# A minibinder at the β-sheet edge of a TonB domain

A tyrosine, the only aromatic residue in the site, lay on an exposed β-strand of the target, a TonB C-terminal domain-containing protein from unclassified Deltaproteobacteria. To one side ran a helix, and to the other spread a sheet bearing valines and charged side chains.

Target sequence: MNRKPMTAALFALLTVSLLGTAAQADDLAQAIRSSVRSHQPAIAACYKAALAEQPTLEGKLVVRFVLGAGGETTDVQLENSTLGSVALEACVANLVEDWTFEDAGAPNGTVVSYPFVFKVDMELAQE

Starting minibinder, 65 residues: MLTPEERFDKIDELIYDEDGATAKDPDGRLSVLYSISDDSSKSKTVETAEEFDEFVAYLEARAKQ

Folding the sequences together gives this model.
Amino acid sequence: MNRKPMTAALFALLTVSLLGTAAQADDLAQAIRSSVRSHQPAIAACYKAALAEQPTLEGKLVVRFVLGAGGETTDVQLENSTLGSVALEACVANLVEDWTFEDAGAPNGTVVSYPFVFKVDMELAQE
Amino acid sequence: MLTPEERFDKIDELIYDEDGATAKDPDGRLSVLYSISDDSSKSKTVETAEEFDEFVAYLEARAKQ
Repeated sequence: MNRKPMTAALFALLTVSLLGTAAQADDLAQAIRSSVRSHQPAIAACYKAALAEQPTLEGKLVVRFVLGAGGETTDVQLENSTLGSVALEACVANLVEDWTFEDAGAPNGTVVSYPFVFKVDMELAQE
Repeated sequence: MLTPEERFDKIDELIYDEDGATAKDPDGRLSVLYSISDDSSKSKTVETAEEFDEFVAYLEARAKQ
């Protein structure tokens, strides 16, 4: 009767679910990060295309969006950018508009601000 | 005394330089990603004014390192 398991951390370590489903109710921001990272190849393609036009392009783009009841993205806005590349900004925004965060379990109306960081001297799309 | 919106804005400012992320639900709960590296991140969910103020103080102390 006195055994109240401190198992939330251990449960998160079991990894019995796909990454997209492991985020139920524990930490919304971590679930969102996991979902964004699953799109890394598409973000890398955006950066590669932009680098062809501006070989030294780097910087940070903060994207703000609202999650609907099914995890669909709405109201995608570029909140802050140091990139100086309209092409890269548009490419990333268009990707985010098509994403769903179904596995994050986010309440309808959740507002997300997420940074995309681009560095030339690193492997592309590490963020 | 800060308003709820001013508290959210404060945390956004404090995590910007470490590439942090936020998710704010309609009930006023804020989930924050911080201390981000290639394979790890830390997170904190804050809801009450006391929790916000304590987390702000923590982030300010980190920023002074």

All structures and outcomes here were computed, and none came from a binding measurement. Each trial mutated the baseline, meaning the best design up to that point. Residues belong to the binder unless identified as the target's.

## The first helix and the paired strand

In the starting model, the binder's first strand paired with the target's exposed strand, its first helix lay against the target's sheet, and its other strands met the target's helix.

Trial 1 put threonine in place of Tyr16 in the first helix, glutamate in place of Asp19 in the following loop, and tyrosine in place of Asp25 in the first strand. Tyr16 had rested on target Lys60, Val62 and Asn80, Asp19 had formed a salt bridge with that lysine, and Asp25 had touched target Pro107. Predicted affinity was about the same. Thr16 only grazed the lysine and Glu19 had no lasting partner, but Tyr25 reached target Leu28 as well as the proline, and Asp12 gained a hydrogen bond to target Ser113. Gains may have offset losses.

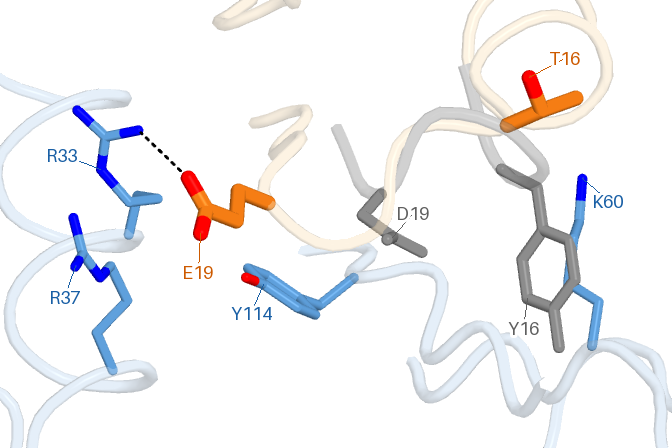
Threonine in place of Tyr16 and glutamate in place of Asp19 near target Lys60 and Tyr114, with the old binder laid onto the new pose (old side chains gray, new ones orange, target residues blue). Throughout, dashed lines are the polar contacts of just the one model drawn; a bond that most other predictions lack is treated as absent in the text.

Trial 2 combined valine in place of Tyr16, tryptophan in place of Val32 and glutamate in place of Ser40. The tyrosine had lain on the target's sheet, while the other two, in the second and third strands, had brushed target Ala29 and Arg33, respectively. The variant was far inferior by the score. It could not be placed reliably on the target, so contacts could not identify the mutation responsible.

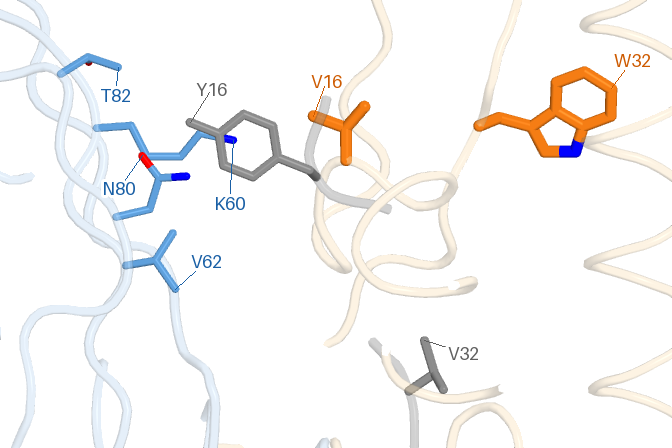
Valine in place of Tyr16 and tryptophan in place of Val32, laid onto the earlier pose, with target Lys60, Val62 and Asn80.

Trial 3 tested arginine in place of Lys24, whose backbone paired with that of target Val111. Predicted affinity hardly moved. The hydrogen bond persisted, although the arginine sat near the like charge of target Arg64. Strand pairing uses main-chain atoms, which probably explained the tolerance.

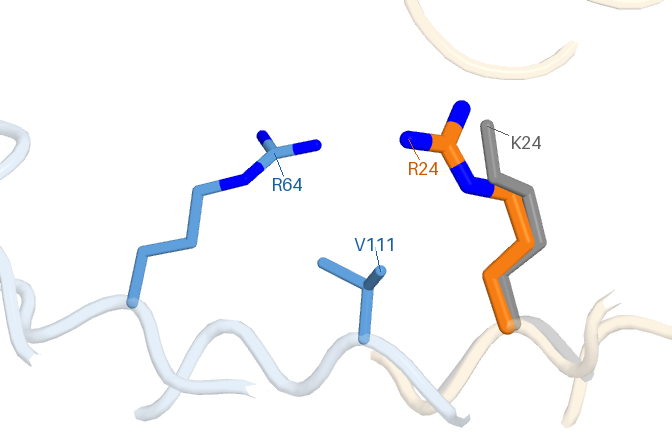
Arginine in place of Lys24, with target Arg64 and Val111.

## The strands beside the target's helix

In trial 4, alanine stood in place of Lys44, a third-strand residue without a persistent target contact. Predicted affinity was much lower, and no dependable binding geometry emerged. The contacts did not explain this, though the lysine may have supported the binder's own fold.

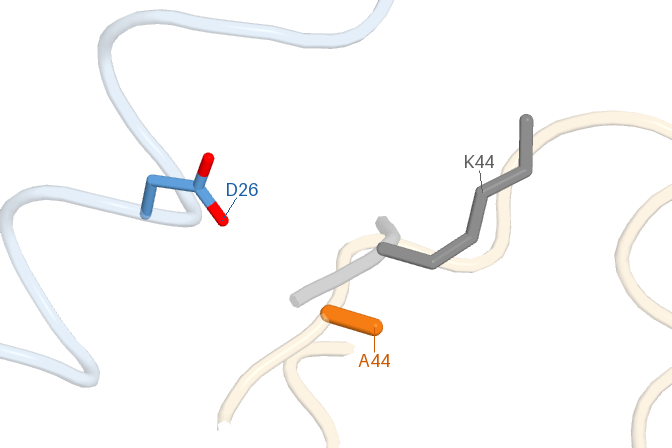
Alanine in place of Lys44, with target Asp26.

Trial 5 introduced valine in place of Thr22, glutamate in place of Asp25 and threonine in place of Ser43. In the first strand, Thr22 had paired with the backbone of target Ser113 and Asp25 had touched target Pro107; in the third, Ser43 had leaned on target Gln30. This design was far superior by the score and became the baseline.

Val22 kept the pairing, Glu25 added a contact with target Leu28, and Thr43 hydrogen-bonded to target Asp27. In the first helix, Phe8 now settled onto target Arg64, Val111 and Ser113. Valine and threonine both suit β-strands, and a better-seated sheet may have drawn the helix in, but no single mutation could be credited.

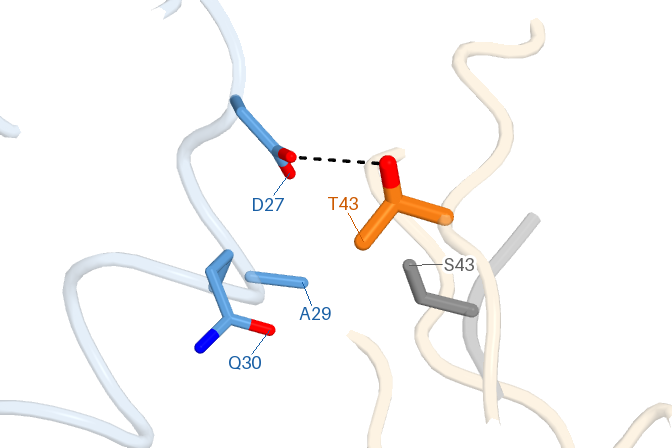
Threonine in place of Ser43, with target Asp27, Ala29 and Gln30.

## The loops and the helix face

Trial 6 put glutamate in place of Asp9, tryptophan in place of Asp19 and asparagine in place of Pro26. The aspartates, in helix and loop, had formed salt bridges with target Arg64 and Lys60, respectively, and the loop proline had lain against target Pro107 and Gly109. Predicted affinity came out much lower. Glu9 kept its bridge, Trp19 merely skimmed target Pro115 and Val117, and Asn26 bonded to the backbone of target Asn108. Ser31 lost its hydrogen bond to target Ala29. Poorly accommodated bulk at position 19 or a looser loop at 26 could have been responsible.

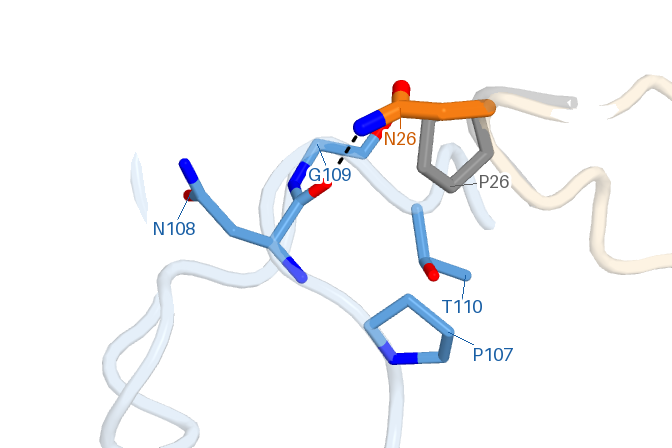
Asparagine in place of Pro26, with target Pro107, Asn108 and Gly109.

Trial 7 brought phenylalanine in place of Tyr16, arginine in place of Asp38 and glutamate in place of Asp39. The tyrosine had covered target Lys60, Val62 and Asn80, whereas the loop aspartates had no steady partners. The variant was about level by the score. Phe16 reproduced the tyrosine's contacts and the loop stayed free, suggesting that the hydroxyl was dispensable.

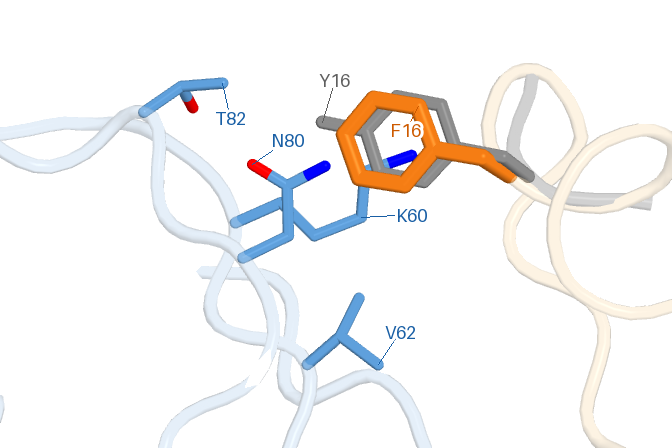
Phenylalanine in place of Tyr16, with target Lys60, Val62 and Asn80.

Trial 8 used histidine in place of Asp12, methionine in place of Glu25 and tyrosine in place of Pro26. From the first helix, Asp12 had bridged to target Arg64 and hydrogen-bonded to target Ser113; the other two had both touched target Pro107. The result was far inferior by the score. His12 kept the hydrogen bond but not the bridge, although Glu5 now paired with the arginine. Met25 packed as glutamate had, and Tyr26 made only glancing contact. The missing carboxylate at 12 and the missing proline were both plausible causes.

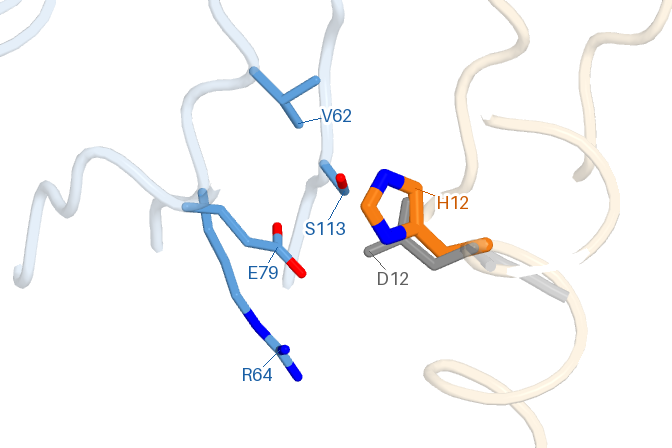
Histidine in place of Asp12, with target Arg64, Glu79 and Ser113.

Trial 9 set leucine in place of Asp38, a loop residue with no regular target partner. Predicted affinity was essentially unchanged. Thr43 picked up a contact with target Gln30, but the leucine found none, presumably remaining in solvent.

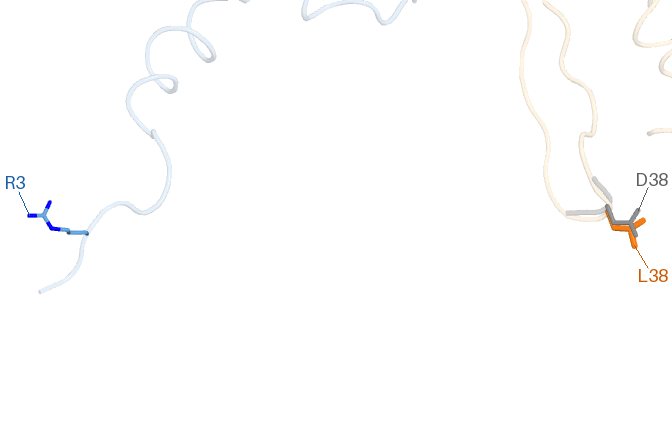
Leucine in place of Asp38, with target Arg3.

Trial 10 examined aspartate in place of Phe8, whose ring had lain across target Arg64, Val111 and Ser113. Much lower predicted affinity followed. Asp8 made no stable contact, Asp9 and Asp12 lost their salt bridges, and Asp12 also lost its hydrogen bond, while Ile15 came to touch target Val62. An aromatic ring can cover both a valine and the flat face of an arginine, and this one probably positioned the helix for its polar interactions.

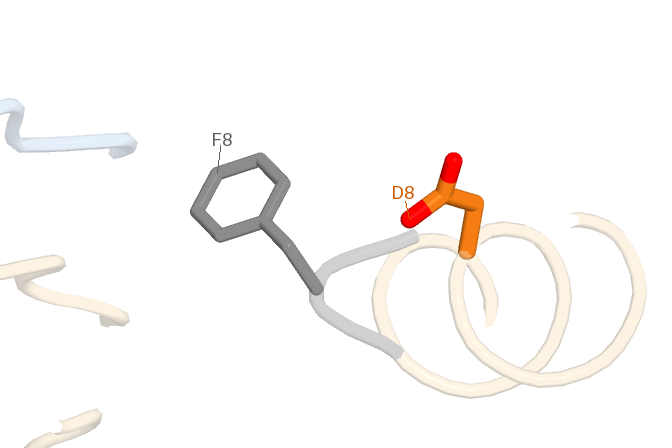
Aspartate in place of Phe8, with the old binder laid onto the new pose.

## Around the target's exposed strand

Trial 11 placed isoleucine in place of Ala21, a first-strand residue touching target Tyr114, the site's lone aromatic. Predicted affinity was higher, and the mutation was carried into the baseline. Ile21 contacted both the tyrosine and target Arg33, although Thr43 lost its hydrogen bond to target Asp27. The larger hydrophobic side chain apparently filled space between the target's strand and helix.

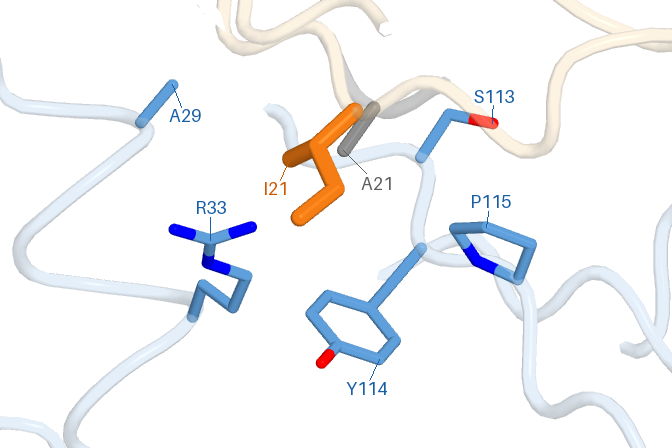
Isoleucine in place of Ala21, with target Arg33 and Tyr114.

Trial 12 tested methionine in place of Asp12, which had engaged target Arg64 and Ser113 while lying near the like charge of target Glu79. The variant was inferior by the score. Met12 nestled against the glutamate and serine without a salt bridge or hydrogen bond. Those interactions seemed to be worth more than relief from charge repulsion.

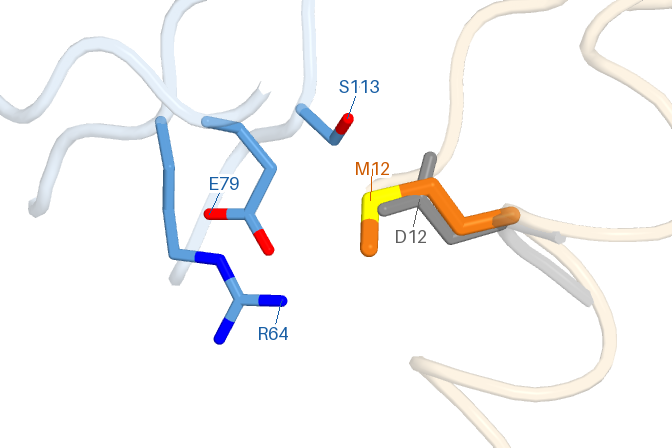
Methionine in place of Asp12, with target Arg64, Glu79 and Ser113.

Trial 13 returned to arginine in place of Lys24, still paired with target Val111 in the newer baseline. Predicted affinity stayed about the same. The backbone hydrogen bond survived, again suggesting that either basic side chain would serve.

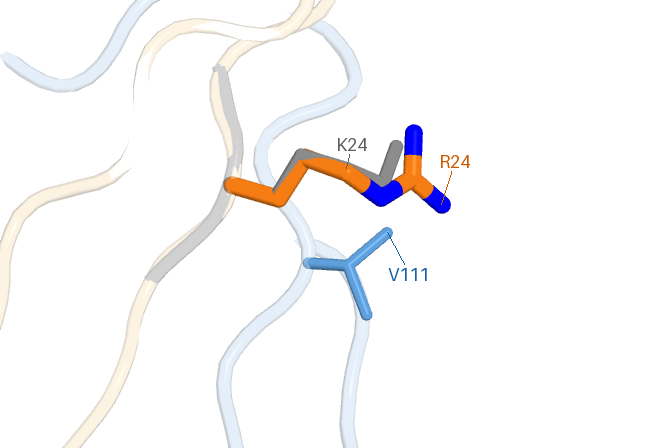
Arginine in place of Lys24, with target Val111.

In trial 14, asparagine stood in place of Asp19, which had bridged to target Lys60 and touched target Val117. The two designs were comparable by the score. Asn19 hydrogen-bonded to the lysine and kept the valine contact, so a negative charge appeared unnecessary here.

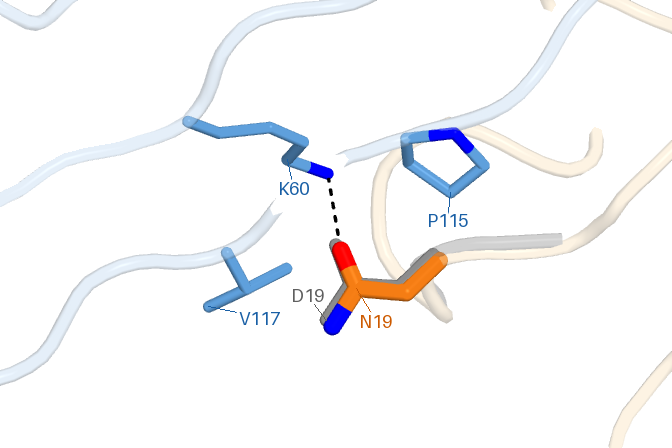
Asparagine in place of Asp19, with target Lys60 and Val117.

Trial 15 put valine in place of Gly20, a loop residue that had lightly brushed target Ser113 and Pro115. Predicted affinity was far lower. Val20 made the same faint contacts, Ile15 and Tyr16 gained packing on the target, and Asp19 left target Val117. These shifts did not readily explain the loss. Glycine permits backbone angles that valine resists, so the turn into the paired strand may have been strained.

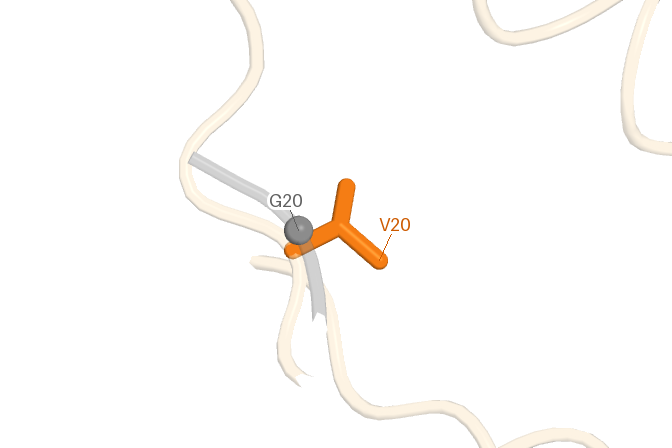
Valine in place of Gly20.

## The flanks of the strand pair

Trial 16 combined histidine in place of Asp12, tyrosine in place of Pro26 and aspartate in place of Leu33. Asp12 had bonded to target Arg64 and Ser113, Pro26 had touched target Pro107, and Leu33, in the second strand, had lain on target Ala29, Gln30 and Arg33. By the score, the variant was far inferior. Asp33 formed a salt bridge with target Arg33 but lost the glutamine contact, and Ser41 gave up its hydrogen bond to that arginine. His12 merely packed against the serine, and Tyr26 grazed target Asn108. The new bridge seemingly could not offset these losses, though its own effect was not isolated.

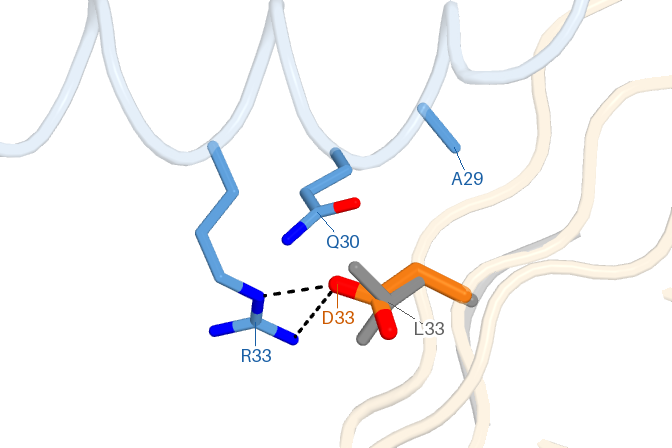
Aspartate in place of Leu33, with target Ala29, Gln30 and Arg33.

Trial 17 tested glutamate in place of Asp9, a helix partner of target Arg64. Predicted affinity showed little change. The salt bridge remained, probably because the flexible arginine could meet either acid. This pointed toward the other mutations as the source of the loss in trial 6.

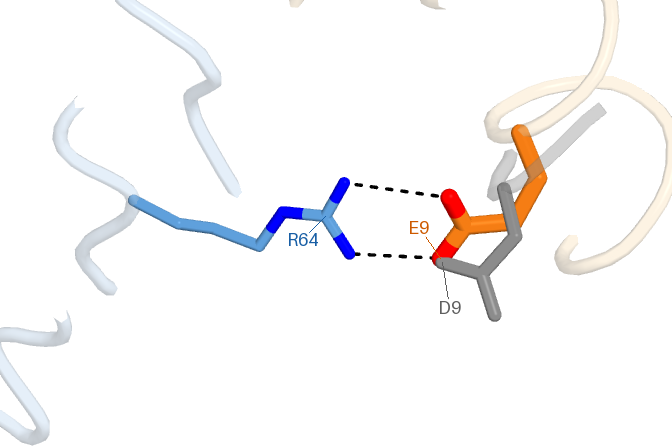
Glutamate in place of Asp9, with target Arg64.

Trial 18 introduced proline in place of Asp9, leucine in place of Tyr16 and alanine in place of Val22. The old residues had, in turn, bridged to target Arg64, covered the patch around target Val62, and paired with target Ser113. Predicted affinity was much lower. Pro9 had no lasting contact, Leu16 packed only against the valine, and Phe8 lost its packing, although the backbone bonds at positions 16 and 22 survived. Proline may have distorted the helix, but the other mutations could also have contributed.

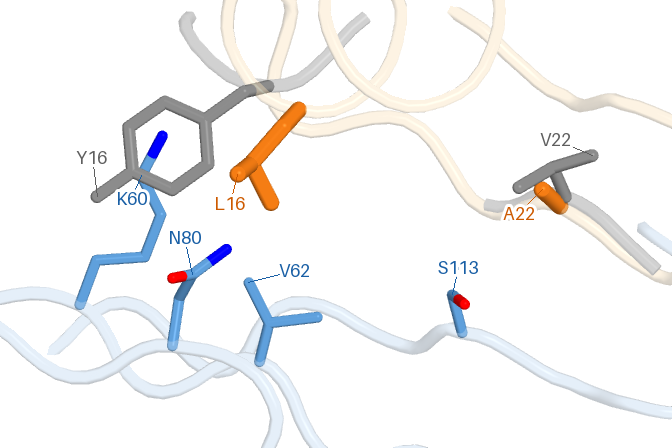
Leucine in place of Tyr16 and alanine in place of Val22 near target Lys60, Val62 and Ser113, with the old binder laid onto the new pose.

Trial 19 set lysine in place of Arg29, a second-strand residue without a consistent target contact. The score was about the same. Lys29 likewise found no partner, and although Asp12 no longer sat near target Glu79, this conservative exchange seemed to matter little.

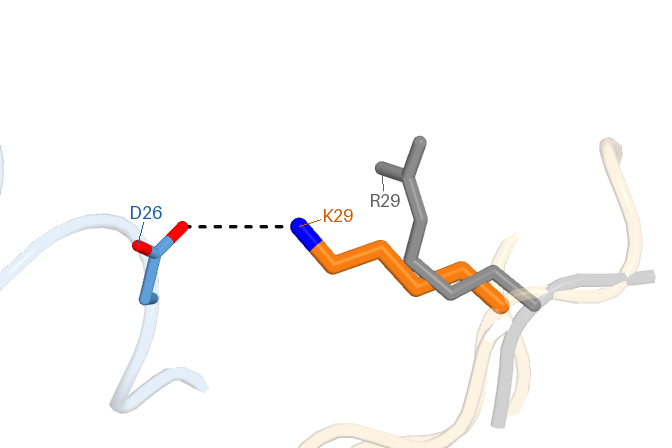
Lysine in place of Arg29, with target Asp26.

## The assembled interface

The best design came from trial 11 and was far superior to the start by the score, with a confidently modelled interface. It carried isoleucine in place of Ala21, valine in place of Thr22, glutamate in place of Asp25 and threonine in place of Ser43.

Final sequence: MLTPEERFDKIDELIYDEDGIVAKEPDGRLSVLYSISDDSSKTKTVETAEEFDEFVAYLEARAKQ

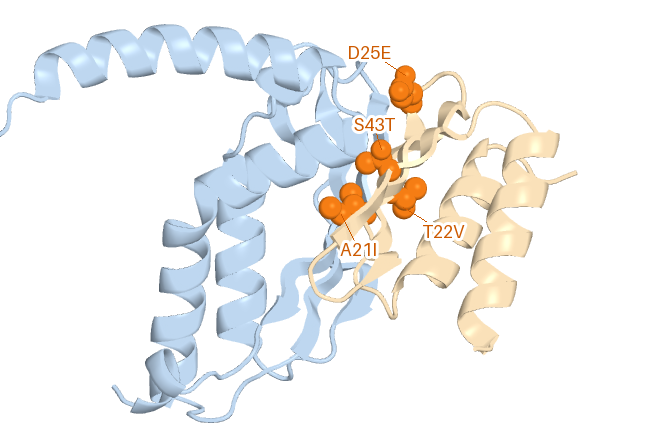
The final complex, with the target pale blue, the binder pale orange and side chains differing from the start as orange spheres.

The predictions favored a binder that paired its backbone at positions 22 and 24 with target Ser113 and Val111 and packed on both sides of that strand. Toward the target's helix, they favored a branched hydrophobic residue at 21, reaching target Tyr114 and Arg33, with Leu33 retained nearby. Val22, Glu25 and Thr43 were supported only as a group. On the target's sheet, the preferred arrangement had an aromatic ring at 8, either acid at 9 and aspartate at 12, all gathered around target Arg64. Near target Lys60 there was more latitude: tyrosine or phenylalanine at 16, and aspartate or asparagine at 19.

The predictions argued against aspartate at 8, methionine at 12, valine at 20 and alanine at 44, the last two despite little direct contact. Replacing Pro26, putting proline in the first helix, adding tryptophan at 19 or 32, and charging position 33 also accompanied large predicted losses, but only in combination with other mutations.